The target is an MPN domain-containing protein from the TACK group of archaea, and the sequence here may be just one domain of it. The site is a helical surface together with the exposed edge of a neighbouring beta strand.

Target sequence: MTLPRHIPVRIREDLVKLMLQIAKNAHPRECILLLRGEKKRDGIYVEEVLIPPMPIVDEYSAIFNPYLLPMDFSIIGLFHSHPSGDLHPSIEDLNHFYGMIMMIAAYPYESEADIAVFNSKGEKLQLYVL

The binder is a nanobody of 120 residues, starting from this sequence: QVQLQESGGGLVQPGGSLRLSCAASGSTSGILAMGWYRQDPGKGRELVALIFSDGDTYYAGSVKGRFTISRDNAKNTVYLEMSSLKPEDTAVYYCNAHRLTASGVIKKFWGQGTQVTVSS

Co-folded model of the target and the binder:
């Protein structure tokens, strides 16, 4: 299901800072996190992050097998990092899209300008840091 | 689980200083970040400062240059040194920790809060 471009995605500032720090500590390797949250009437809320089971990680990609996930209806998407500094999803990223949203952080992982959120077509969504 | 205990709050005159402490106990392995939030009655909690396990820090713009967050790893304790205090800094201050649990979830834990009141 492709979310419309105007749908707001909401996340608290401390979680953004934590995700950016996790990406910074993994650099130059990509990292991947699962996003837990919910869709409410007024938007998508990202509440927690999880380490995925058995991730496949190297300097150029981070991949996980979604069929190894426990059944958890609160998983709403993925986060991963781009050591290249490119804040856009690749075709490969979109082929591994999971859930409702994809969040990407890009080097240097220093501020809200270094993180973005996308729908399944790779269209940028509105991110509101609370 | 993690238990967080704040101390050091109180009444202080404008321009004064206070030092808040937050001691972490219980399941403290896997703490990735600790920090401080503050809350006025009827408002949401506002991030004040964070310190990460590698020592990196972040400060809200309203406190940058006046507040300093630091950590004593041996005591699992985080401090907030507050200087040049203003009436606007009056709030309940909450310690917070982000901990990687055994299930892989990064959970947020809160202390009970300590009151800081800045008034003449």
């Amino acid at each position: 299901m492709t979310l419309p471009r105007h749908i707001p995605v909401r996340i608290r500032e401390d979680l953004v800072k934590l995700m950016l720090q996790i990406a910074k500590n993994a650099h130059p390797r990509e990292c991947i996190l699962l996003l837990r949250g919910e869709k409410k009437r007024d938007g998508i809320y990202v509440e927690e992050v999880l380490i995925p089971p058995m991730p496949i990680v190297d300097e150029y990609s981070a991949i996980f097998n979604p069929y190894l996930l426990p059944m958890d209806f609160s998983i709403i998407g993925l986060f991963h990092s781009h050591p290249s500094g490119d804040l856009h999803p690749s075709i490969e990223d979109l082929n591994h899209f999971y859930g409702m949203i994809m969040m990407i952080a890009a080097y240097p992982y220093e501020s809200e300008a270094d993180i973005a959120v996308f729908n399944s077509k790779g269209e940028k969504l509105q991110l509101y840091v609370l | 689980q993690v238990q967080l205990q704040e101390s050091g709050g109180g009444l202080v005159q404008p321009g004064g200083s206070l030092r808040l402490s937050c001691a972490a106990s219980g399941s403290t392995s896997g703490i990735l970040a600790m920090g401080w939030y503050r809350q006025d009655p009827g408002k949401g909690r506002e991030l004040v400062a964070l310190i990460f396990s590698d020592g990196d820090t972040y400060y809200a713009g309203s406190v940058k240059g006046r507040f300093t967050i630091s950590r004593d790893n041996a005591k699992n304790t985080v401090y907030l040194e507050m200087s040049s205090l203003k009436p606007e800094d009056t709030a309940v201050y909450y310690c917070n920790a982000h901990r990687l649990t055994a299930s892989g979830v990064i959970k947020k834990f809160w202390g009970q809060g300590t009151q800081v009141t800045v008034s003449s």

Residues are numbered sequentially along each chain, not by an antibody scheme. At the outset, the nanobody's framework and CDR2 loop lie against the target's helical stretch from E13 to N25, while CDR3 touches the helix and runs alongside target V49 to I51. Each candidate mutates the best design so far, called the template. All structures and effects on binding are computed, not measured, and reflect how a prediction judges the interface.

## Candidate 1: H98F

Binder H98, in CDR3, hydrogen-bonds to target D14 and rests against D14 and L18. With phenylalanine in its place, the modelled interface improves greatly, and this becomes the template.

F98 gives up the hydrogen bond but touches target D14, L15 and L18, while binder D56 settles against target Q21. A flat, nonpolar ring probably suits this leucine-lined patch better than polar histidine does.

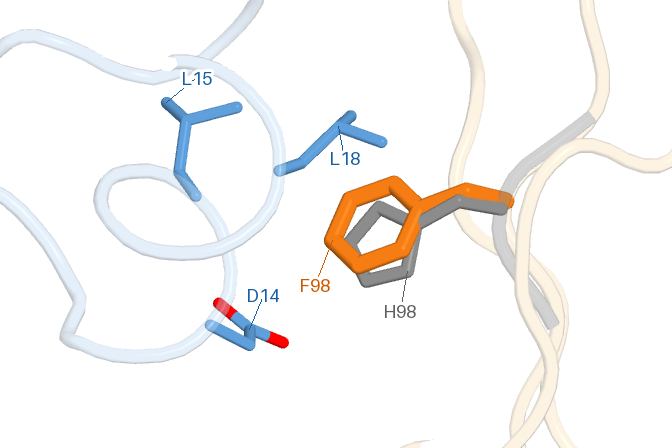
H98F beside target D14, L15 and L18, with the old side chain in gray, the new one in orange and target residues in blue. These views use one predicted model apiece and draw its polar contacts as dashes; a bond that most other predictions lack is treated as absent in the text.

## Candidate 2: D54Y

In CDR2, binder D54 hydrogen-bonds to target Q21. Tyrosine replaces this short acid with a large aromatic group, and the modelled interface deteriorates sharply. The template stays.

The prediction finds no reliable placement for the nanobody, so there are no new contacts to read. The rigid ring may be hard to accommodate at this end of the helix.

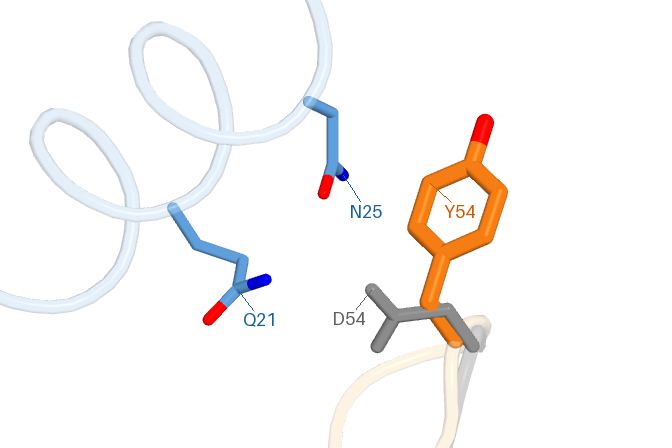
D54Y with target Q21 and N25.

## Candidate 3: D54N and F98I

Binder D54, the partner of target Q21, becomes a neutral amide, while F98, lying on target D14, L15 and L18, becomes isoleucine. The modelled interface deteriorates badly, and the pair is dropped.

No dependable pose emerges. Isoleucine may be a poor substitute for the flat ring, but this candidate alone cannot separate the two mutations.

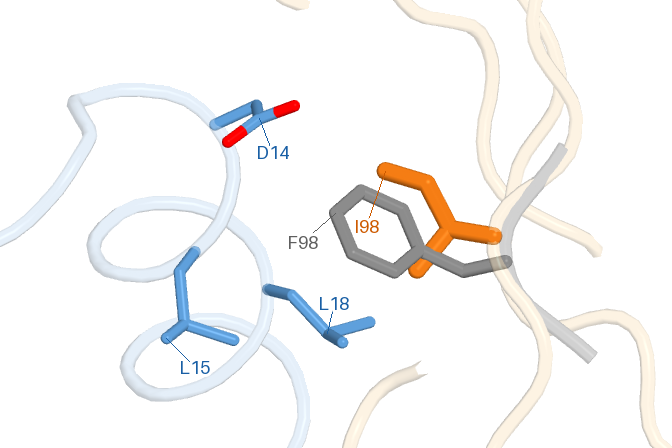
F98I laid onto the template's pose, with target D14, L15 and L18.

## Candidate 4: D54I and L100Y

Here isoleucine replaces binder D54, which bonds to target Q21, and tyrosine replaces CDR3's L100, which leans on target I51. The result is a large deterioration of the modelled interface, so neither is kept.

The nanobody's position becomes uncertain. A greasy side chain beside a polar glutamine could be responsible, as could extra bulk against target I51.

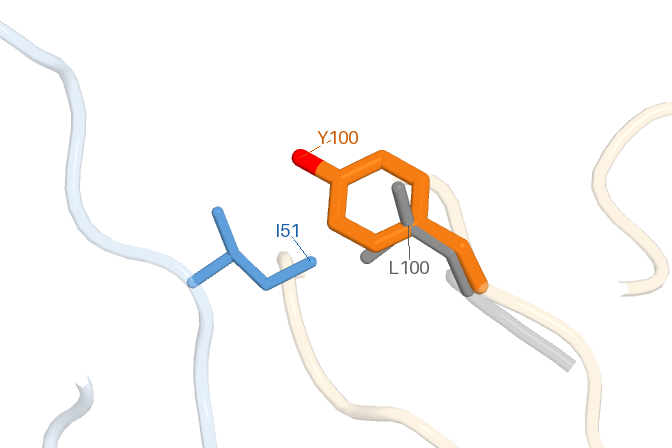
L100Y with target I51.

## Candidate 5: K108R

Binder K108, in CDR3, forms a salt bridge with target D14 while sitting near the like charge of target R12. With arginine, the modelled interface is essentially unchanged, and the template keeps its lysine.

R108 has the same salt bridge and the same positive neighbour, which probably leaves attraction and repulsion in much the same balance.

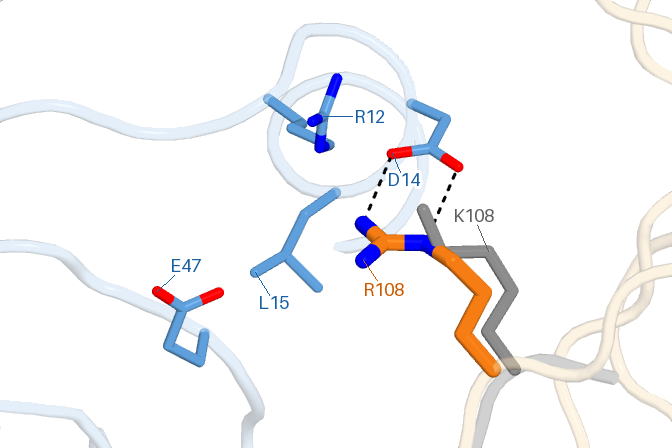
K108R with target R12, D14, L15 and E47.

## Candidate 6: I106P

Binder I106 nestles against target L18 and V49, and its backbone hydrogen-bonds to that of V49. When it becomes proline, the modelled interface deteriorates severely, and the mutation is discarded.

There is no trustworthy pose to inspect. Proline lacks a backbone NH and restricts the chain's shape, so it plausibly disrupts the pairing of CDR3 with the target strand, besides removing isoleucine's hydrophobic reach.

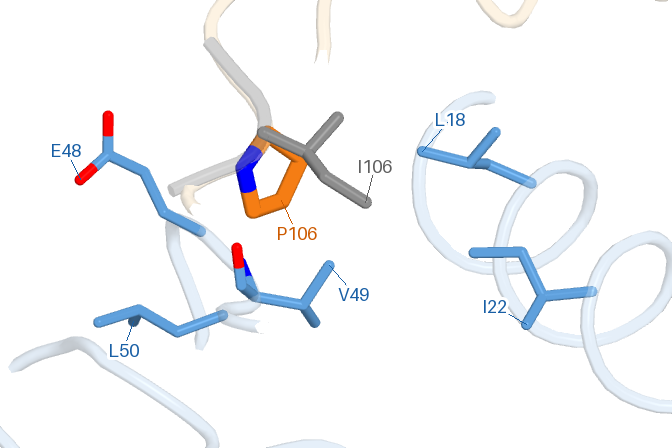
I106P laid onto the template's pose, with target L18, I22, E48, V49 and L50.

## Candidate 7: K107N

Next along CDR3, binder K107 makes a salt bridge with target E48, close to the positive target R36. Asparagine is shorter and uncharged. The modelled interface deteriorates steeply, and K107 stays.

The prediction no longer settles on a clear arrangement. This suggests that the attraction to E48 is worth more than any relief from repulsion by R36.

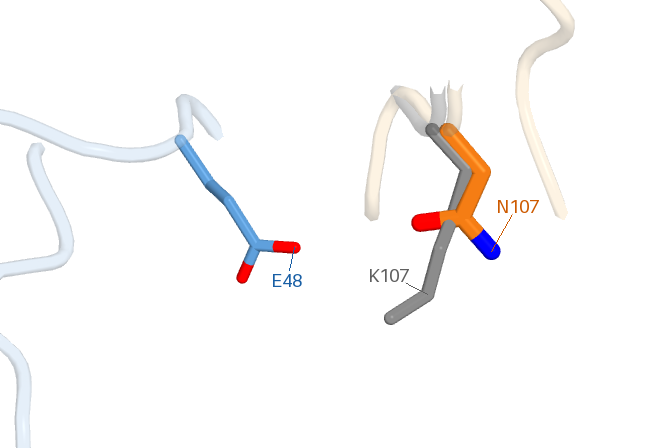
K107N with target E48.

## Candidate 8: G30S

Binder G30 lies in CDR1 and has no lasting contact with the target. Serine leaves the modelled interface about where it was, so the template is unchanged.

S30 does not engage the target either, which likely explains the indifference. Binder F98 loses its contact with target L15, at no evident cost.

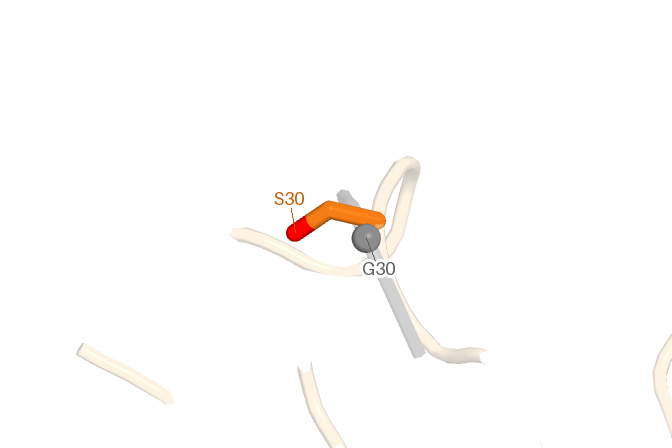
G30S, with no target residue near enough to be drawn.

## Candidate 9: Y58H and I106R

In the template, CDR2's Y58 hydrogen-bonds to target E13 and lies against K17, while binder I106 touches target L18 and pairs with V49. With histidine and arginine in their respective places, the modelled interface deteriorates greatly. Both mutations are set aside.

The complex cannot be placed with confidence. Pushing a charge into a hydrophobic spot is a plausible cause, but shortening residue 58 could also contribute.

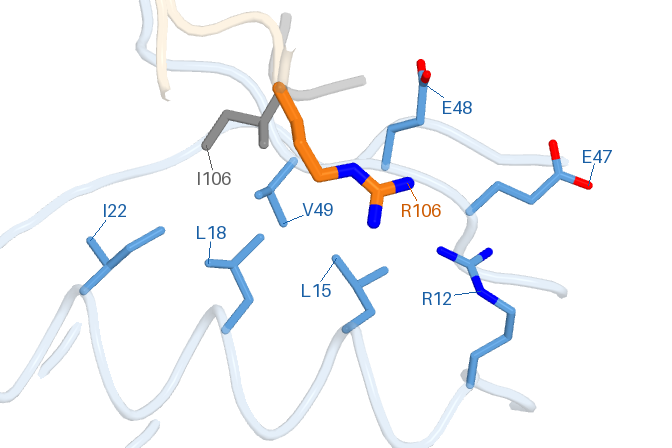
I106R with target R12, L15, L18, I22, E47, E48 and V49.

## Candidate 10: G30S and M34V

G30S returns alongside a second CDR1 mutation, M34V. Neither original residue is in steady contact with the target. The modelled interface improves, and both mutations enter the template.

S30 and V34 make no steady contact either, so contacts do not explain the gain. Since G30S alone makes little difference, M34V seems to matter, by itself or together with the serine. Position 34 usually points into a nanobody's core, where it might influence how the loops sit.

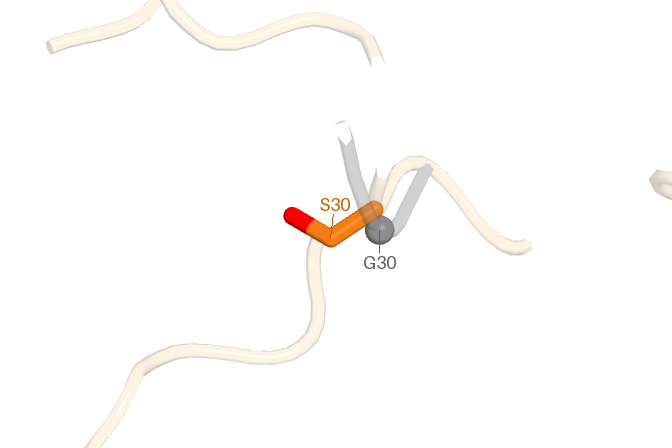
G30S, with no target residue within drawing range.

## Candidate 11: F98V

Binder F98 covers target D14, L15 and L18, and valine offers a smaller, branched hydrophobic group. The modelled interface deteriorates heavily, so the template retains F98.

No reliable pose remains. Valine is probably too short to span the surface that the ring covers.

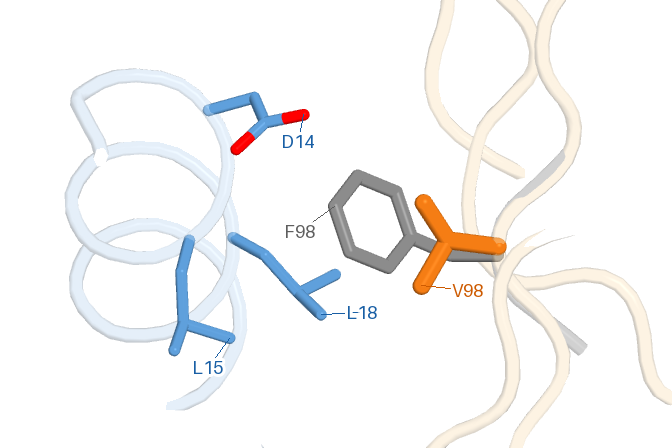
F98V laid onto the template's pose, with target D14, L15 and L18.

## Candidate 12: F98I

The same ring on target D14, L15 and L18 now becomes isoleucine, with no accompanying mutation. Again the modelled interface deteriorates sharply, and the change is rejected.

The docking is uncertain here too. Hydrophobicity alone seems insufficient without the ring's breadth and flatness, and F98I could by itself account for the result of candidate 3.

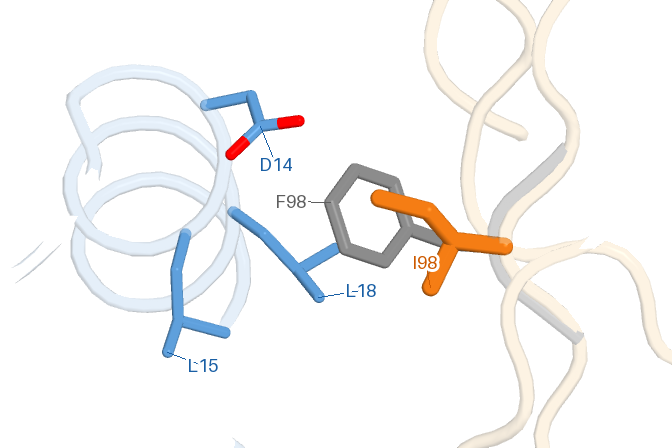
F98I overlaid on the template's pose, beside target D14, L15 and L18.

## Candidate 13: F52L and F98W

CDR2's F52 lies across target K17, L18 and Q21, and shrinks to leucine. Binder F98, on target D14, L15 and L18, grows to tryptophan. Together they make the modelled interface deteriorate by a wide margin, and the template stands.

W98 keeps the ring's contacts and adds a hydrogen bond to target D14, but L52 reaches only Q21. Binder D56 trades its hold on target Q21 for a salt bridge with K24, and binder I106 leaves target L18. Thinner packing around L18 may be the cost, though either mutation could cause it.

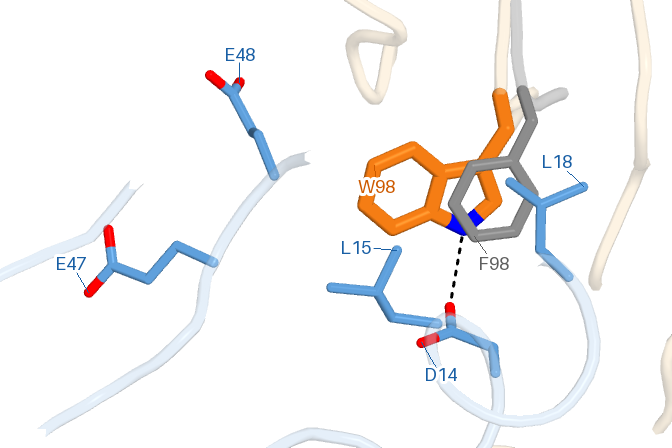
F98W with target D14, L15, L18, E47 and E48.

## Candidate 14: K108R

Arginine is tried again, now on the template carrying S30 and V34, where binder K108 still pairs with target D14 near R12. This time the modelled interface improves, and R108 joins the template.

It keeps the salt bridge, adds a hydrogen bond to the backbone of target E47 and no longer crowds R12's charge. Arginine's broad tip apparently links the helix and the strand. The contrast with candidate 5 suggests that the benefit depends on the rest of the binder.

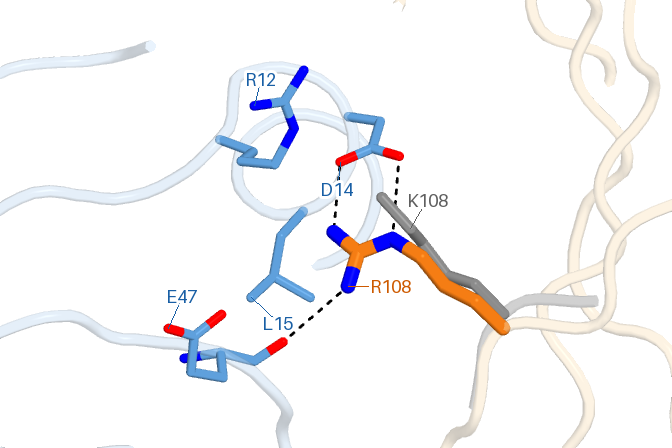
K108R among target R12, D14, L15 and E47.

## Candidate 15: S103N

Binder S103, in CDR3, only grazes target L50. The modelled interface holds steady with asparagine, which is not carried forward.

N103 makes no persistent contact, so this side chain probably contributes little in either form.

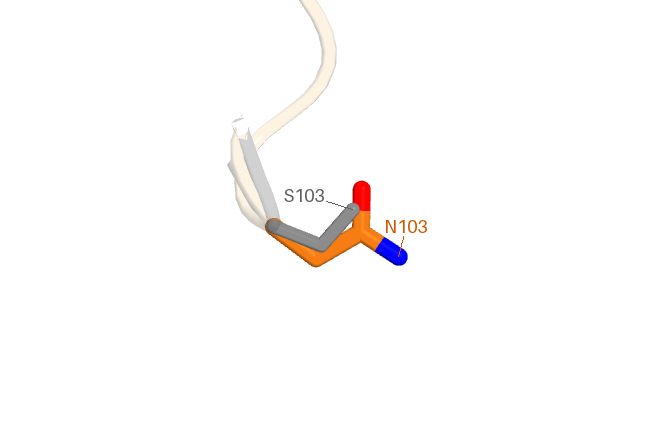
S103N, with no target residue close enough to appear.

## Candidate 16: D54K

This mutation reverses the charge of binder D54, which hydrogen-bonds to target Q21. There is no appreciable change in the modelled interface, and the template keeps D54.

K54 loses that bond and rests against target N25 instead. The bond therefore looks dispensable in this template. Flexible lysine may find room that tyrosine cannot, although the two are tested on different templates.

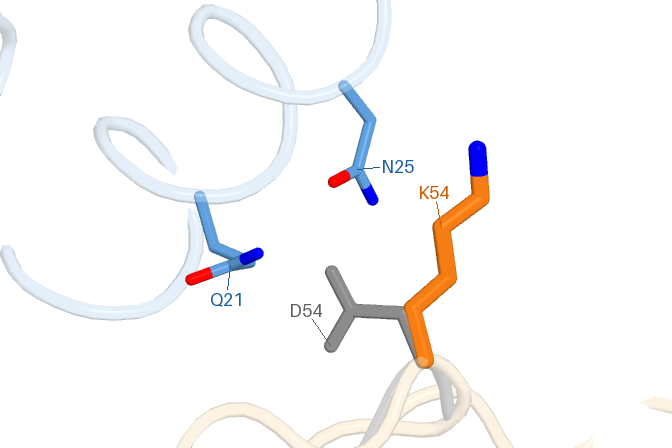
D54K with target Q21 and N25.

## Candidate 17: D54N

Binder D54, bonded to target Q21, now becomes the similarly shaped but neutral asparagine. The modelled interface stays about the same, and so the template is retained.

N54 only brushes target Q21 and N25, again suggesting that neither the negative charge nor the hydrogen bond is essential here.

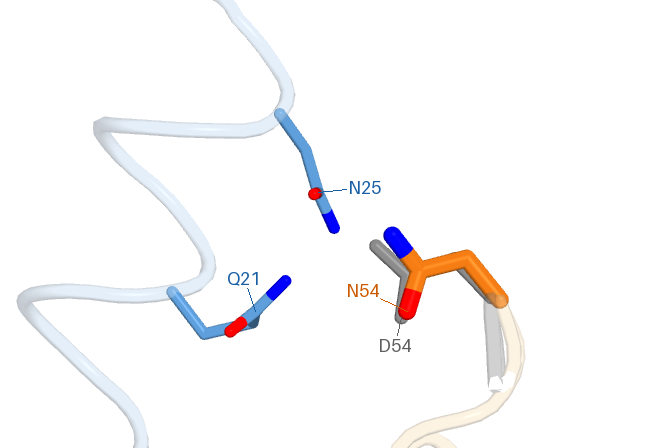
D54N with target Q21 and N25.

## The resulting design

The best design is candidate 14, carrying G30S, M34V, H98F and K108R. Its interface is predicted with confidence and is greatly improved over the starting model.

Final sequence: QVQLQESGGGLVQPGGSLRLSCAASGSTSSILAVGWYRQDPGKGRELVALIFSDGDTYYAGSVKGRFTISRDNAKNTVYLEMSSLKPEDTAVYYCNAFRLTASGVIKRFWGQGTQVTVSS

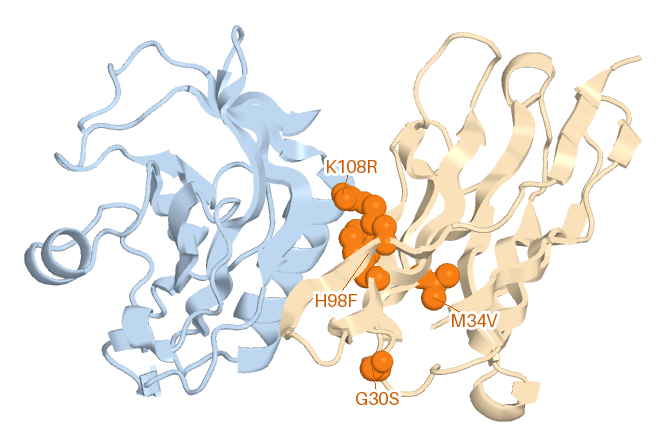
The final complex, with the target in pale blue, the binder in pale orange and side chains that differ from the start as orange spheres.

## What this target wants from a binder

On the helix, the predictions favor aromatic packing around target L18. The clearest preference is for phenylalanine at binder position 98, which far outperforms histidine, valine and isoleucine. Binder F52 covers target K17, L18 and Q21, though its role is never tested alone. Around these rings, binder Y37, Y58 and D56 hydrogen-bond to target D14, E13 and Q21, respectively.

Along the strand, the models favor a CDR3 that pairs backbone to backbone, binder G104 with target I51 and a hydrophobic I106 with target V49. Long, positive side chains follow: binder K107 for target E48, and R108 for target D14 and the E47 backbone. Arginine's advantage appears only with S30 and V34 in the binder.

The predictions argue against small branched residues at binder position 98, proline at 106, asparagine at 107 and tyrosine at 54. The pairs F52L with F98W, Y58H with I106R, and D54I with L100Y also fare poorly. There is more freedom at the margins, where the models tolerate asparagine at 103 and either lysine or asparagine at 54.